# Side-chain replacements in an antibody Fv against a LAGLIDADG domain-containing protein

The target is a homing endonuclease LAGLIDADG domain-containing protein from Candidatus Pacearchaeota.

Target sequence, possibly a single domain: MKLKPSAKMKRRYLLIRGGKKDIENAILDYIGILGWANSSPYFVGQKGKEWILAVNRKELDRVKASFAVYPEKIEVIKVSGTLRGIK

Starting Fv, with its heavy (H:) and light (L:) chains each numbered sequentially: VH: QVQLVQSGAEVKKPGSSVKVSCKASGYTFTKFAINWVRQAPGQGLEYLGIILPAMGLPNYNEKFKGRVTITADKSTSTAYMELSSLRSEDTAVYYCARRPFTISKKNKYKYVWGQGTMVTVSS VL: DVVMTQSPLSLPVTLGQPASISCRSSQSLQFSEEKTFLYWFQQRPGQSPRRLIYQASIRDSGVPDRFSGSGSGTDFTLKISRVEAEDVGVYYCMQGADLSPTFGQGTKLEIK

All structures and binding outcomes here are computed predictions, and none comes from an assay.

## Round 1: H:Phe101Pro

H:Phe101, in CDR-H3, lies against target Asp29, Val69, Tyr70 and Pro71. This round replaces it with proline. The predicted call is that binding improves, and the variant becomes the best design so far.

Proline keeps only the contact with target Pro71. Elsewhere, H:Tyr109 also meets Pro71, H:Ala33 reaches target Tyr30, and H:Arg99 loses its salt bridge to target Asp29. Proline restricts the backbone, so it may hold the loop in a favorable shape while its smaller ring lets neighbors approach.

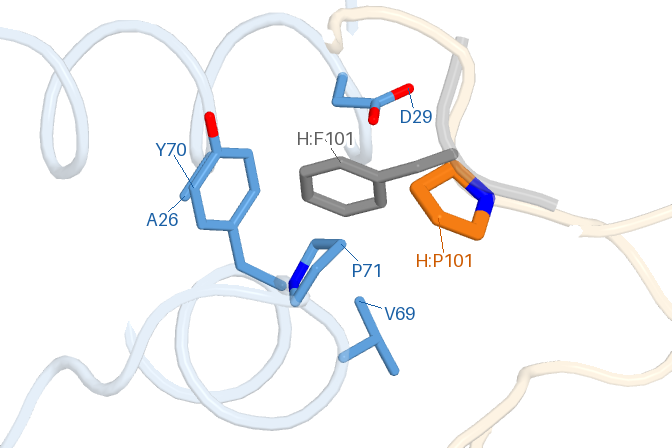
H:Phe101Pro, with the old side chain in gray, the new one in orange, and target Ala26, Asp29, Val69, Tyr70 and Pro71 in blue. Only one of the repeated predictions is pictured each time, with dashes for its possible hydrogen bonds; the text goes by what most predictions agree on, which may be fewer bonds.

## Round 2: H:Ile103Val

H:Ile103, in CDR-H3, rests on Asn25, Leu28 and Asp29 of a target helix and forms a backbone hydrogen bond to Asp29. Valine shortens it by one carbon. The predicted outcome is a large loss of affinity, so isoleucine stays.

Valine has the same partners and the same hydrogen bond, so the contacts do not explain the drop. Possibly the shorter side chain fits the helix less snugly.

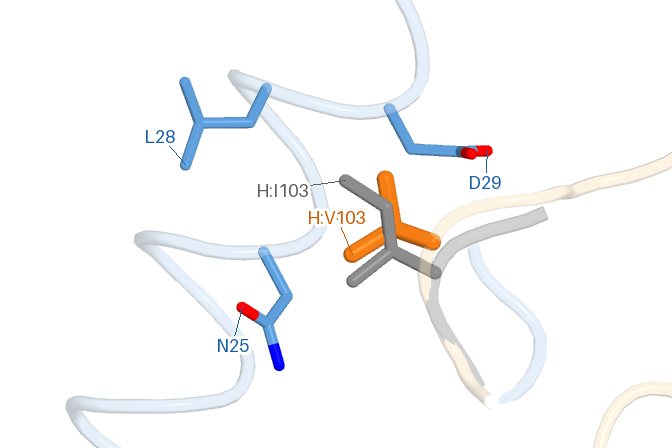
H:Ile103Val beside target Asn25, Leu28 and Asp29.

## Round 3: L:Leu99Asn

Asparagine replaces L:Leu99, a CDR-L3 residue that touches target Tyr30, Ile31 and Arg62. One would expect this variant to bind far more weakly than the best design so far, and it is set aside.

Asparagine reaches only Ile31, while H:Arg99 gives up its packing against target Tyr30 and regains the Asp29 salt bridge. The likely cost is placing a small polar amide, which is hard to strip of water, against a largely hydrophobic patch.

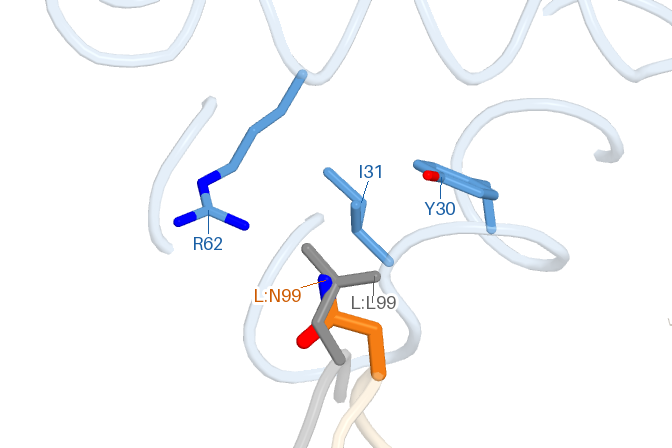
L:Leu99Asn with target Tyr30, Ile31 and Arg62.

## Round 4: L:Asp98Phe

L:Asp98, in CDR-L3, sits against target Leu34. Phenylalanine exchanges its charge for a large hydrophobic ring. The prediction is sharply reduced binding, and aspartate is kept.

The ring only grazes Leu34. Both H:Arg99 and L:Leu99 stop packing against target Tyr30, and H:Tyr109 leaves target Pro71, although the salt bridge from H:Arg99 to Asp29 returns. Losses on both chains suggest that the bulk disturbs how the whole Fv sits. A hydrophobic neighbor does not guarantee room for a ring.

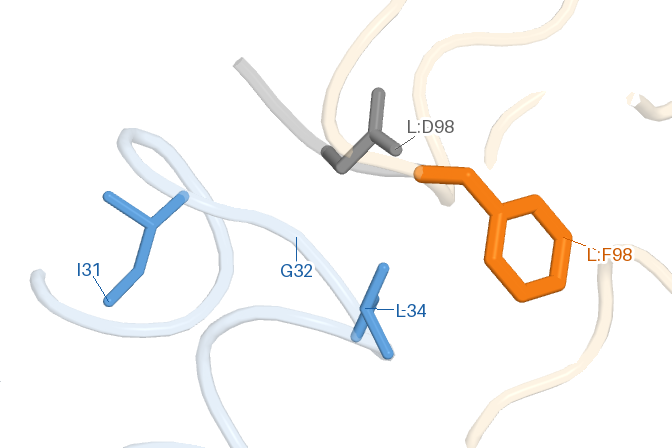
L:Asp98Phe near target Ile31, Gly32 and Leu34.

## Round 5: H:Ala33Ser

H:Ala33, in CDR-H1, touches target Tyr30, and serine adds a hydroxyl to it. The predicted outcome is essentially no change in affinity, so alanine remains.

Serine keeps the Tyr30 contact and gains no hydrogen bond to the target. The hydroxyl appears to fit without contributing.

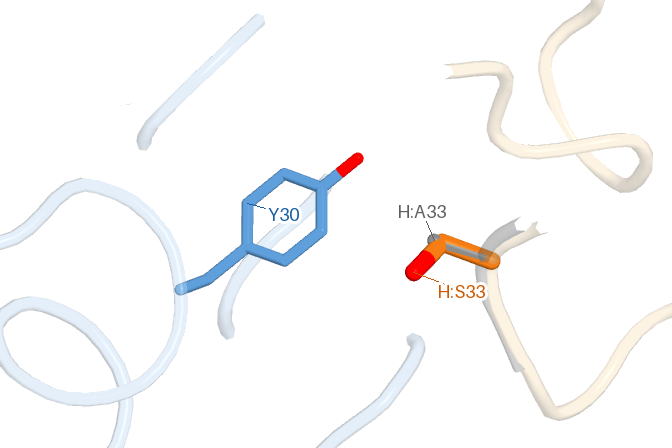
H:Ala33Ser next to target Tyr30.

## Round 6: H:Leu52Val

H:Leu52, in CDR-H2, covers Ala65 and Val69 on a target helix. Its replacement is the shorter, beta-branched valine. One would expect the variant to bind more tightly, and it becomes the best design so far, carrying H:Phe101Pro + H:Leu52Val.

Valine keeps both partners and adds target Tyr30, which H:Ala33 no longer touches. Branching close to the backbone may suit the space among these target residues better than leucine's longer reach.

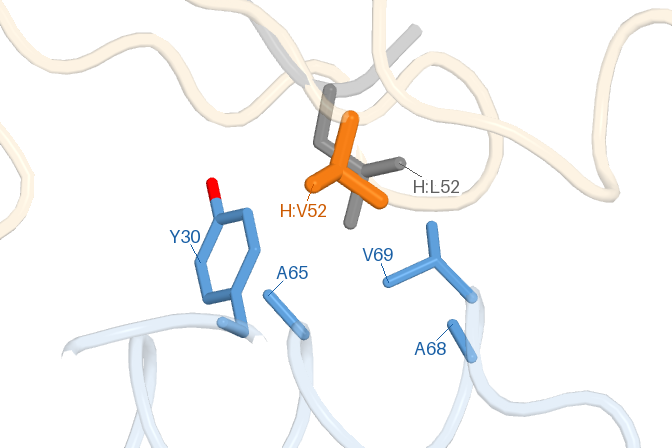
H:Leu52Val among target Tyr30, Ala65, Ala68 and Val69.

## Round 7: H:Lys106Phe

This round puts phenylalanine in place of H:Lys106, a CDR-H3 residue lying against Glu72 in a target loop. The predicted call is that binding stays about the same, and lysine is retained.

The ring spreads over target Tyr70, Pro71 and Glu72, H:Lys105 forms a salt bridge to Glu72, and L:Phe37 meets target Gly32. H:Ile103 gains packing against Tyr70 but loses target Leu28 and its backbone bond to Asp29, while H:Arg99 stops resting on target Tyr30. The gains and losses plausibly cancel.

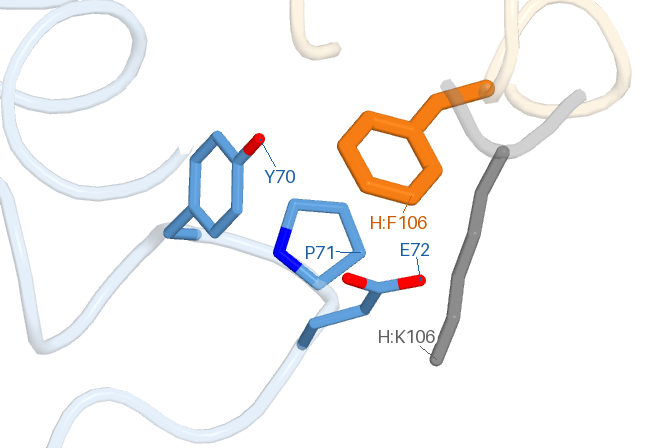
H:Lys106Phe with target Tyr70, Pro71 and Glu72.

## Round 8: H:Lys106Ile

The same lysine, in contact with target Glu72, now becomes isoleucine. Predicted affinity is about unchanged, and the replacement is not carried forward.

Isoleucine leaves Glu72 and just brushes target Pro71, while H:Arg99 regains its salt bridge to target Asp29. The lysine's contact seems to be worth little.

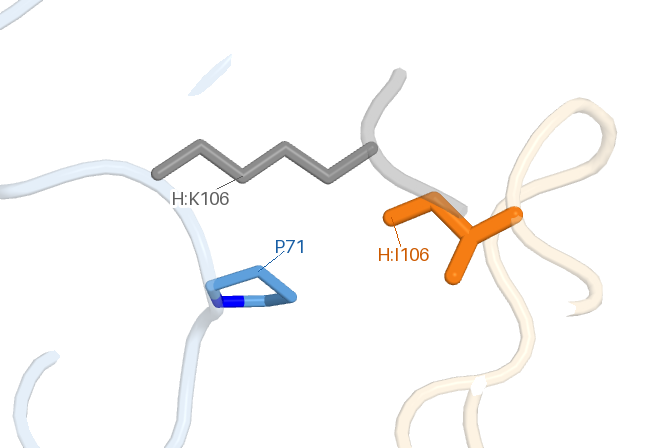
H:Lys106Ile near target Pro71, with the old binder superimposed on the new pose.

## Round 9: H:Arg99Trp

H:Arg99, in CDR-H3, hydrogen-bonds to the backbone of target Asp29 and Tyr30 and leans on Tyr30. Tryptophan takes its place. One would expect weaker binding than with the best design so far, so arginine stays.

Tryptophan finds no lasting contact with the target. H:Ile103 also loses a backbone hydrogen bond to target Tyr70, and L:Leu99 parts from target Arg62. Arginine's flexible chain and guanidinium group are well suited to reaching backbone carbonyls, a job the rigid indole probably cannot do here.

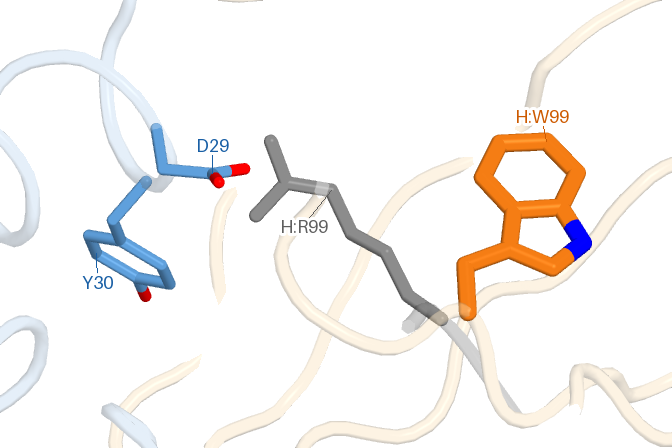
H:Arg99Trp beside target Asp29 and Tyr30.

## Round 10: L:Gln30Tyr

Tyrosine replaces L:Gln30, a CDR-L1 residue that only skims target Ile33. The prediction shows no real effect on binding, and glutamine is kept.

Tyrosine's contact with Ile33 is just as faint. The position probably lies too far toward the rim for a larger side chain to help.

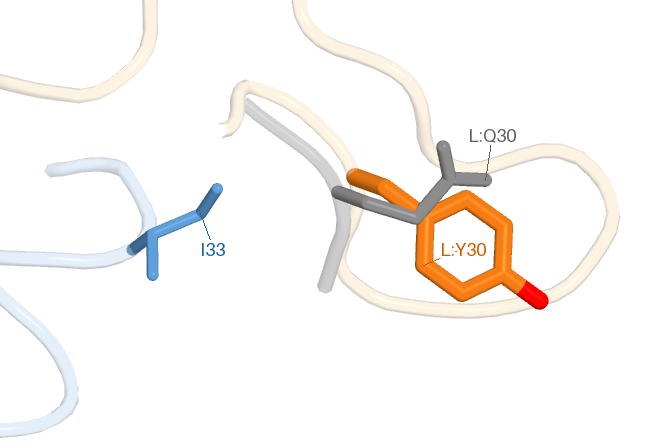
L:Gln30Tyr near target Ile33.

## Round 11: H:Ile103Leu

In the best design so far, H:Ile103 lies on target Asn25, Leu28 and Asp29, with backbone hydrogen bonds to Asp29 and Tyr70. It is replaced by its isomer, leucine. The predicted outcome is similar affinity, so isoleucine remains.

Leucine preserves the packing and the Asp29 bond. The Tyr70 bond disappears, and H:Ser104 gains one to target Glu72. Since leucine is tolerated and valine is not, side-chain volume seems to matter more here than the position of the branch.

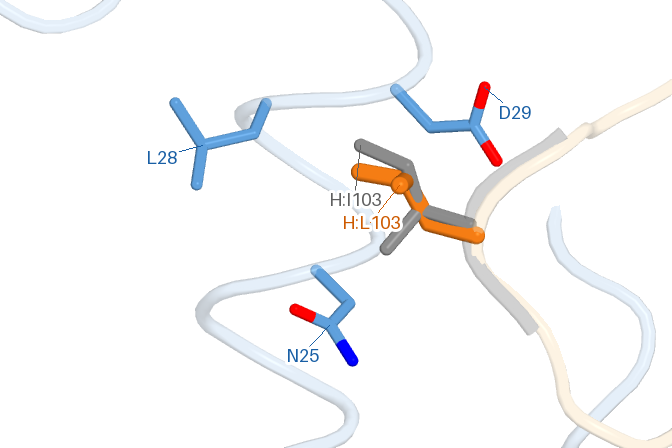
H:Ile103Leu with target Asn25, Leu28 and Asp29.

## Round 12: H:Lys31Tyr

H:Lys31, in CDR-H1, makes glancing contact with target Ala68 and Val69. With tyrosine in its place, one would expect the Fv to bind about as tightly as before. The replacement is not adopted.

Tyrosine touches the same residues just as lightly, which suggests that neither charge nor aromatic surface matters much at this edge.

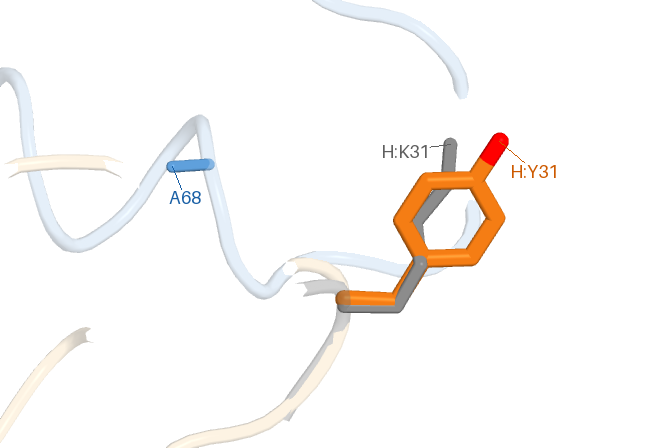
H:Lys31Tyr near target Ala68.

## Round 13: L:Leu99Tyr

L:Leu99, which contacts target Tyr30, Ile31 and Arg62, now becomes tyrosine. The predicted call is little change in binding, and leucine stays.

Tyrosine keeps Ile31 and Arg62, trades Tyr30 for target Leu34 and Gly35, and hydrogen-bonds to target Asn38 and Glu59. The H:Arg99 salt bridge returns and L:Phe37 meets target Gly32, but H:Leu57 loses Arg62 and L:Asp98 loses Leu34. Unlike asparagine, tyrosine offers a broad nonpolar surface, which may be why it is tolerated. Its new bonds perhaps only repay the displaced contacts and water.

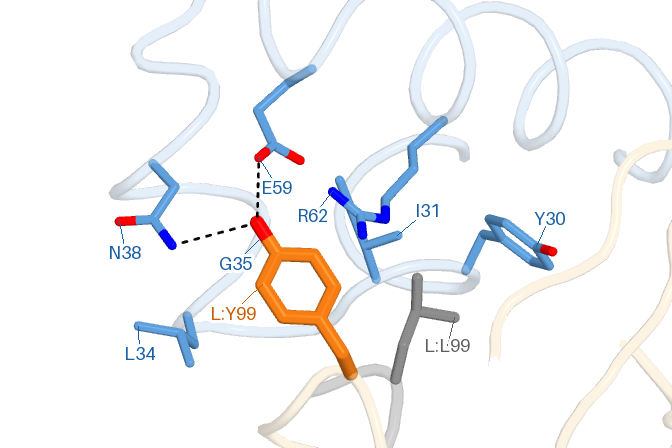
L:Leu99Tyr among target Tyr30, Ile31, Leu34, Gly35, Asn38, Glu59 and Arg62.

## Round 14: H:Lys106Asp

Aspartate reverses the charge of H:Lys106, which touches target Glu72. The computed outcome is no appreciable change in affinity, and lysine is kept.

Aspartate has no stable target partner. H:Arg99 exchanges its packing against target Tyr30 for the Asp29 salt bridge, and H:Ile103 loses its bond to target Tyr70. Positive, negative, aliphatic and aromatic residues all fare alike at H:106, probably because the side chain can turn toward solvent.

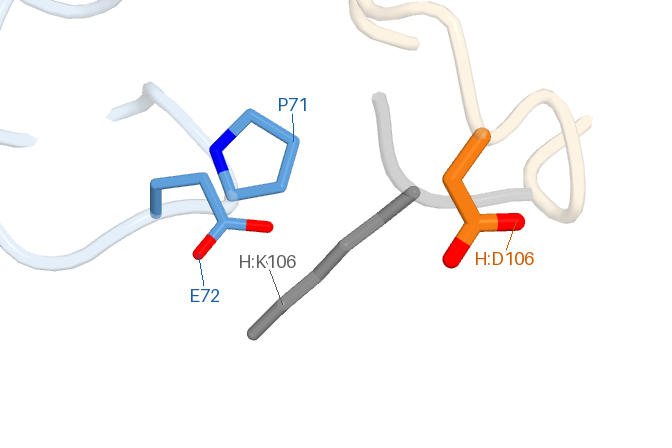
H:Lys106Asp with target Pro71 and Glu72.

## Round 15: L:Phe31Val

L:Phe31, in CDR-L1, covers a hydrophobic patch formed by target Leu28, Ile33 and Trp36. It is replaced by the smaller valine. One would expect binding on a par with the best design so far, which keeps its phenylalanine.

Valine holds only Ile33, and L:Leu99 loses target Arg62. The contacts do not explain why this costs so little, though the Ile33 contact may be the part that counts.

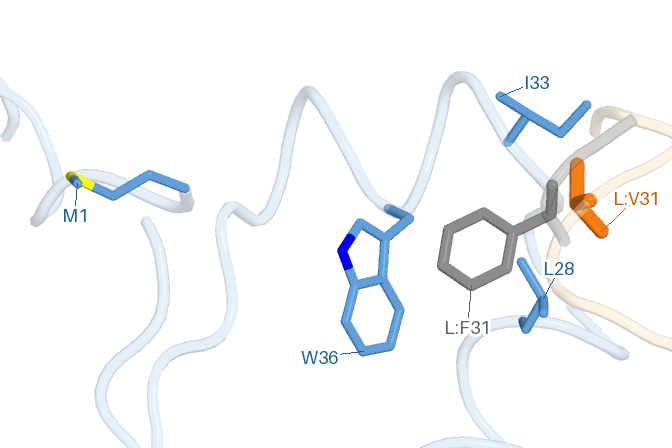
L:Phe31Val with target Met1, Leu28, Ile33 and Trp36.

## Round 16: L:Asp98Gly

L:Asp98 rests against target Leu34, and glycine removes its side chain altogether. Binding is predicted to hold roughly steady, so aspartate remains.

Glycine lightly touches target Ile31, Gly32 and Leu34, and L:Phe37 gains contact with Gly32. The carboxylate thus looks dispensable, supporting the inference that phenylalanine suffers here from its bulk.

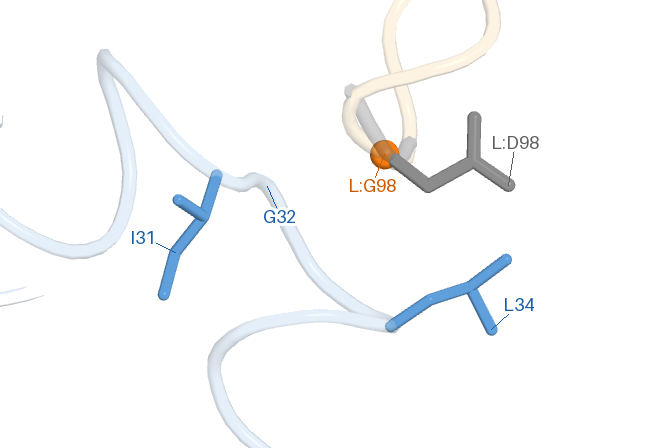
L:Asp98Gly beside target Ile31, Gly32 and Leu34.

## Round 17: L:Lys35Thr

L:Lys35, in CDR-L1, lies on target Leu28, with its positive charge near that of target Lys21. Threonine is shorter and neutral. The predicted outcome is about equal affinity, and the replacement is left out.

The like-charge pairing is gone, but threonine hardly reaches Leu28. H:Arg99 regains its salt bridge, and L:Phe37 meets target Gly32. Any relief from repulsion may be offset by the thinner packing.

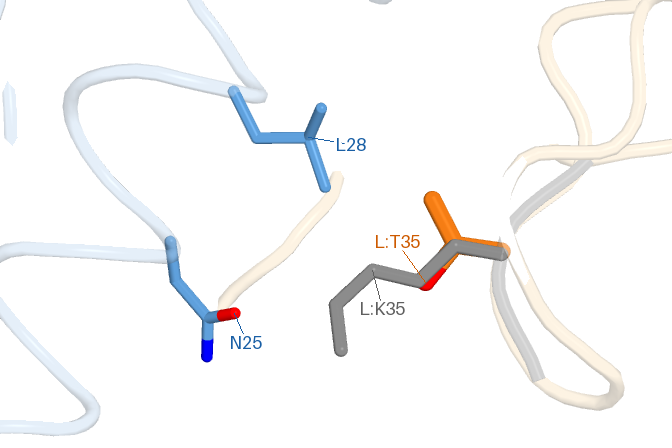
L:Lys35Thr near target Asn25 and Leu28.

## Round 18: L:Lys35Ile

The same lysine, against target Leu28 and close to target Lys21, is replaced by hydrophobic isoleucine. One would expect this variant to bind about as tightly as the best design so far, so lysine stays.

Isoleucine only brushes target Asn25 and Leu28, and H:Arg99 and L:Phe37 gain the same contacts as with threonine. Both neutral replacements suggest that the nearby like charge is at most a minor burden.

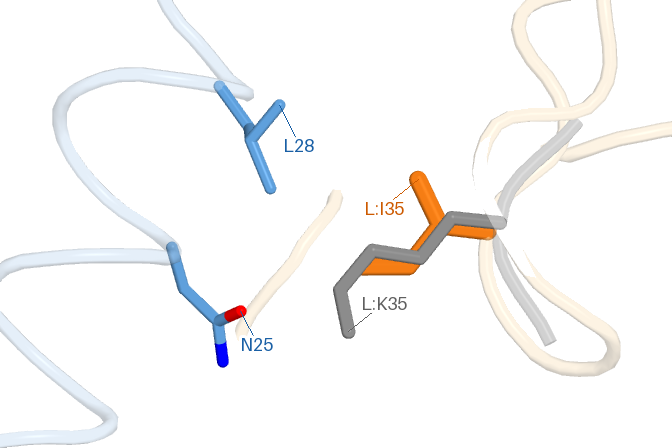
L:Lys35Ile near target Asn25 and Leu28.

## The final design and what the target favors

The best design overall carries H:Phe101Pro + H:Leu52Val. It is predicted to bind far better than the starting Fv, and its interface is modelled with confidence.

Final sequence: VH: QVQLVQSGAEVKKPGSSVKVSCKASGYTFTKFAINWVRQAPGQGLEYLGIIVPAMGLPNYNEKFKGRVTITADKSTSTAYMELSSLRSEDTAVYYCARRPPTISKKNKYKYVWGQGTMVTVSS VL: DVVMTQSPLSLPVTLGQPASISCRSSQSLQFSEEKTFLYWFQQRPGQSPRRLIYQASIRDSGVPDRFSGSGSGTDFTLKISRVEAEDVGVYYCMQGADLSPTFGQGTKLEIK

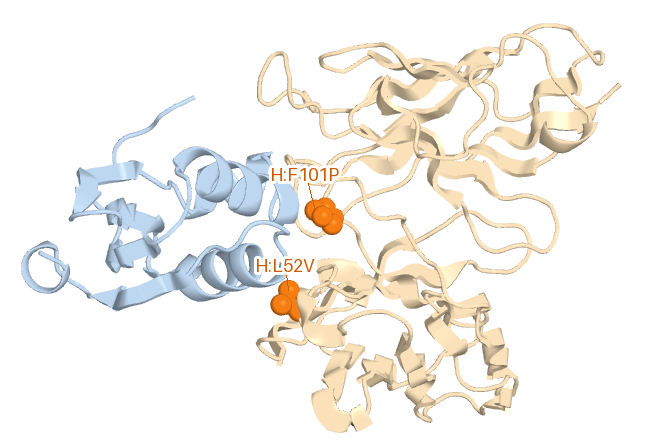
The whole final complex, with the target in pale blue, the binder in pale orange, and the side chains from H:Phe101Pro + H:Leu52Val as orange spheres.

The predictions favor a binder that grips the target from Leu28 to Leu34 while covering the Asp61 to Val69 helix and the loop after it. In CDR-H3, they favor proline at H:101 against target Pro71, arginine at H:99 to bond with the backbone of target Asp29 and Tyr30, and isoleucine or leucine at H:103. Around target Tyr30 and Ile31, they favor compact valine at H:52 and a sizeable, largely nonpolar residue such as leucine or tyrosine at L:99. At L:98, aspartate or glycine serves.

H:Met55, H:Leu57 and H:Asn59 also contact the target's Asp61 to Ala65 stretch, H:Thr102 bonds to target Asp29, L:Phe37 covers target Leu28 and Ile33, and L:Ala97 pairs with the backbone of target Ile33 and Leu34. No round varies these positions, so their preferences remain open.

The replacements to avoid, according to the predictions, are valine at H:103, asparagine at L:99, phenylalanine at L:98 and, less severely, tryptophan at H:99. Those tried at H:31, H:33, H:106, L:30, L:31 and L:35 make little difference. The salt bridge between H:Arg99 and target Asp29 is a poor guide, since it appears in both neutral and much poorer variants. Predicted affinity for this target seems to depend more on side-chain size and shape at a few central positions than on added contacts.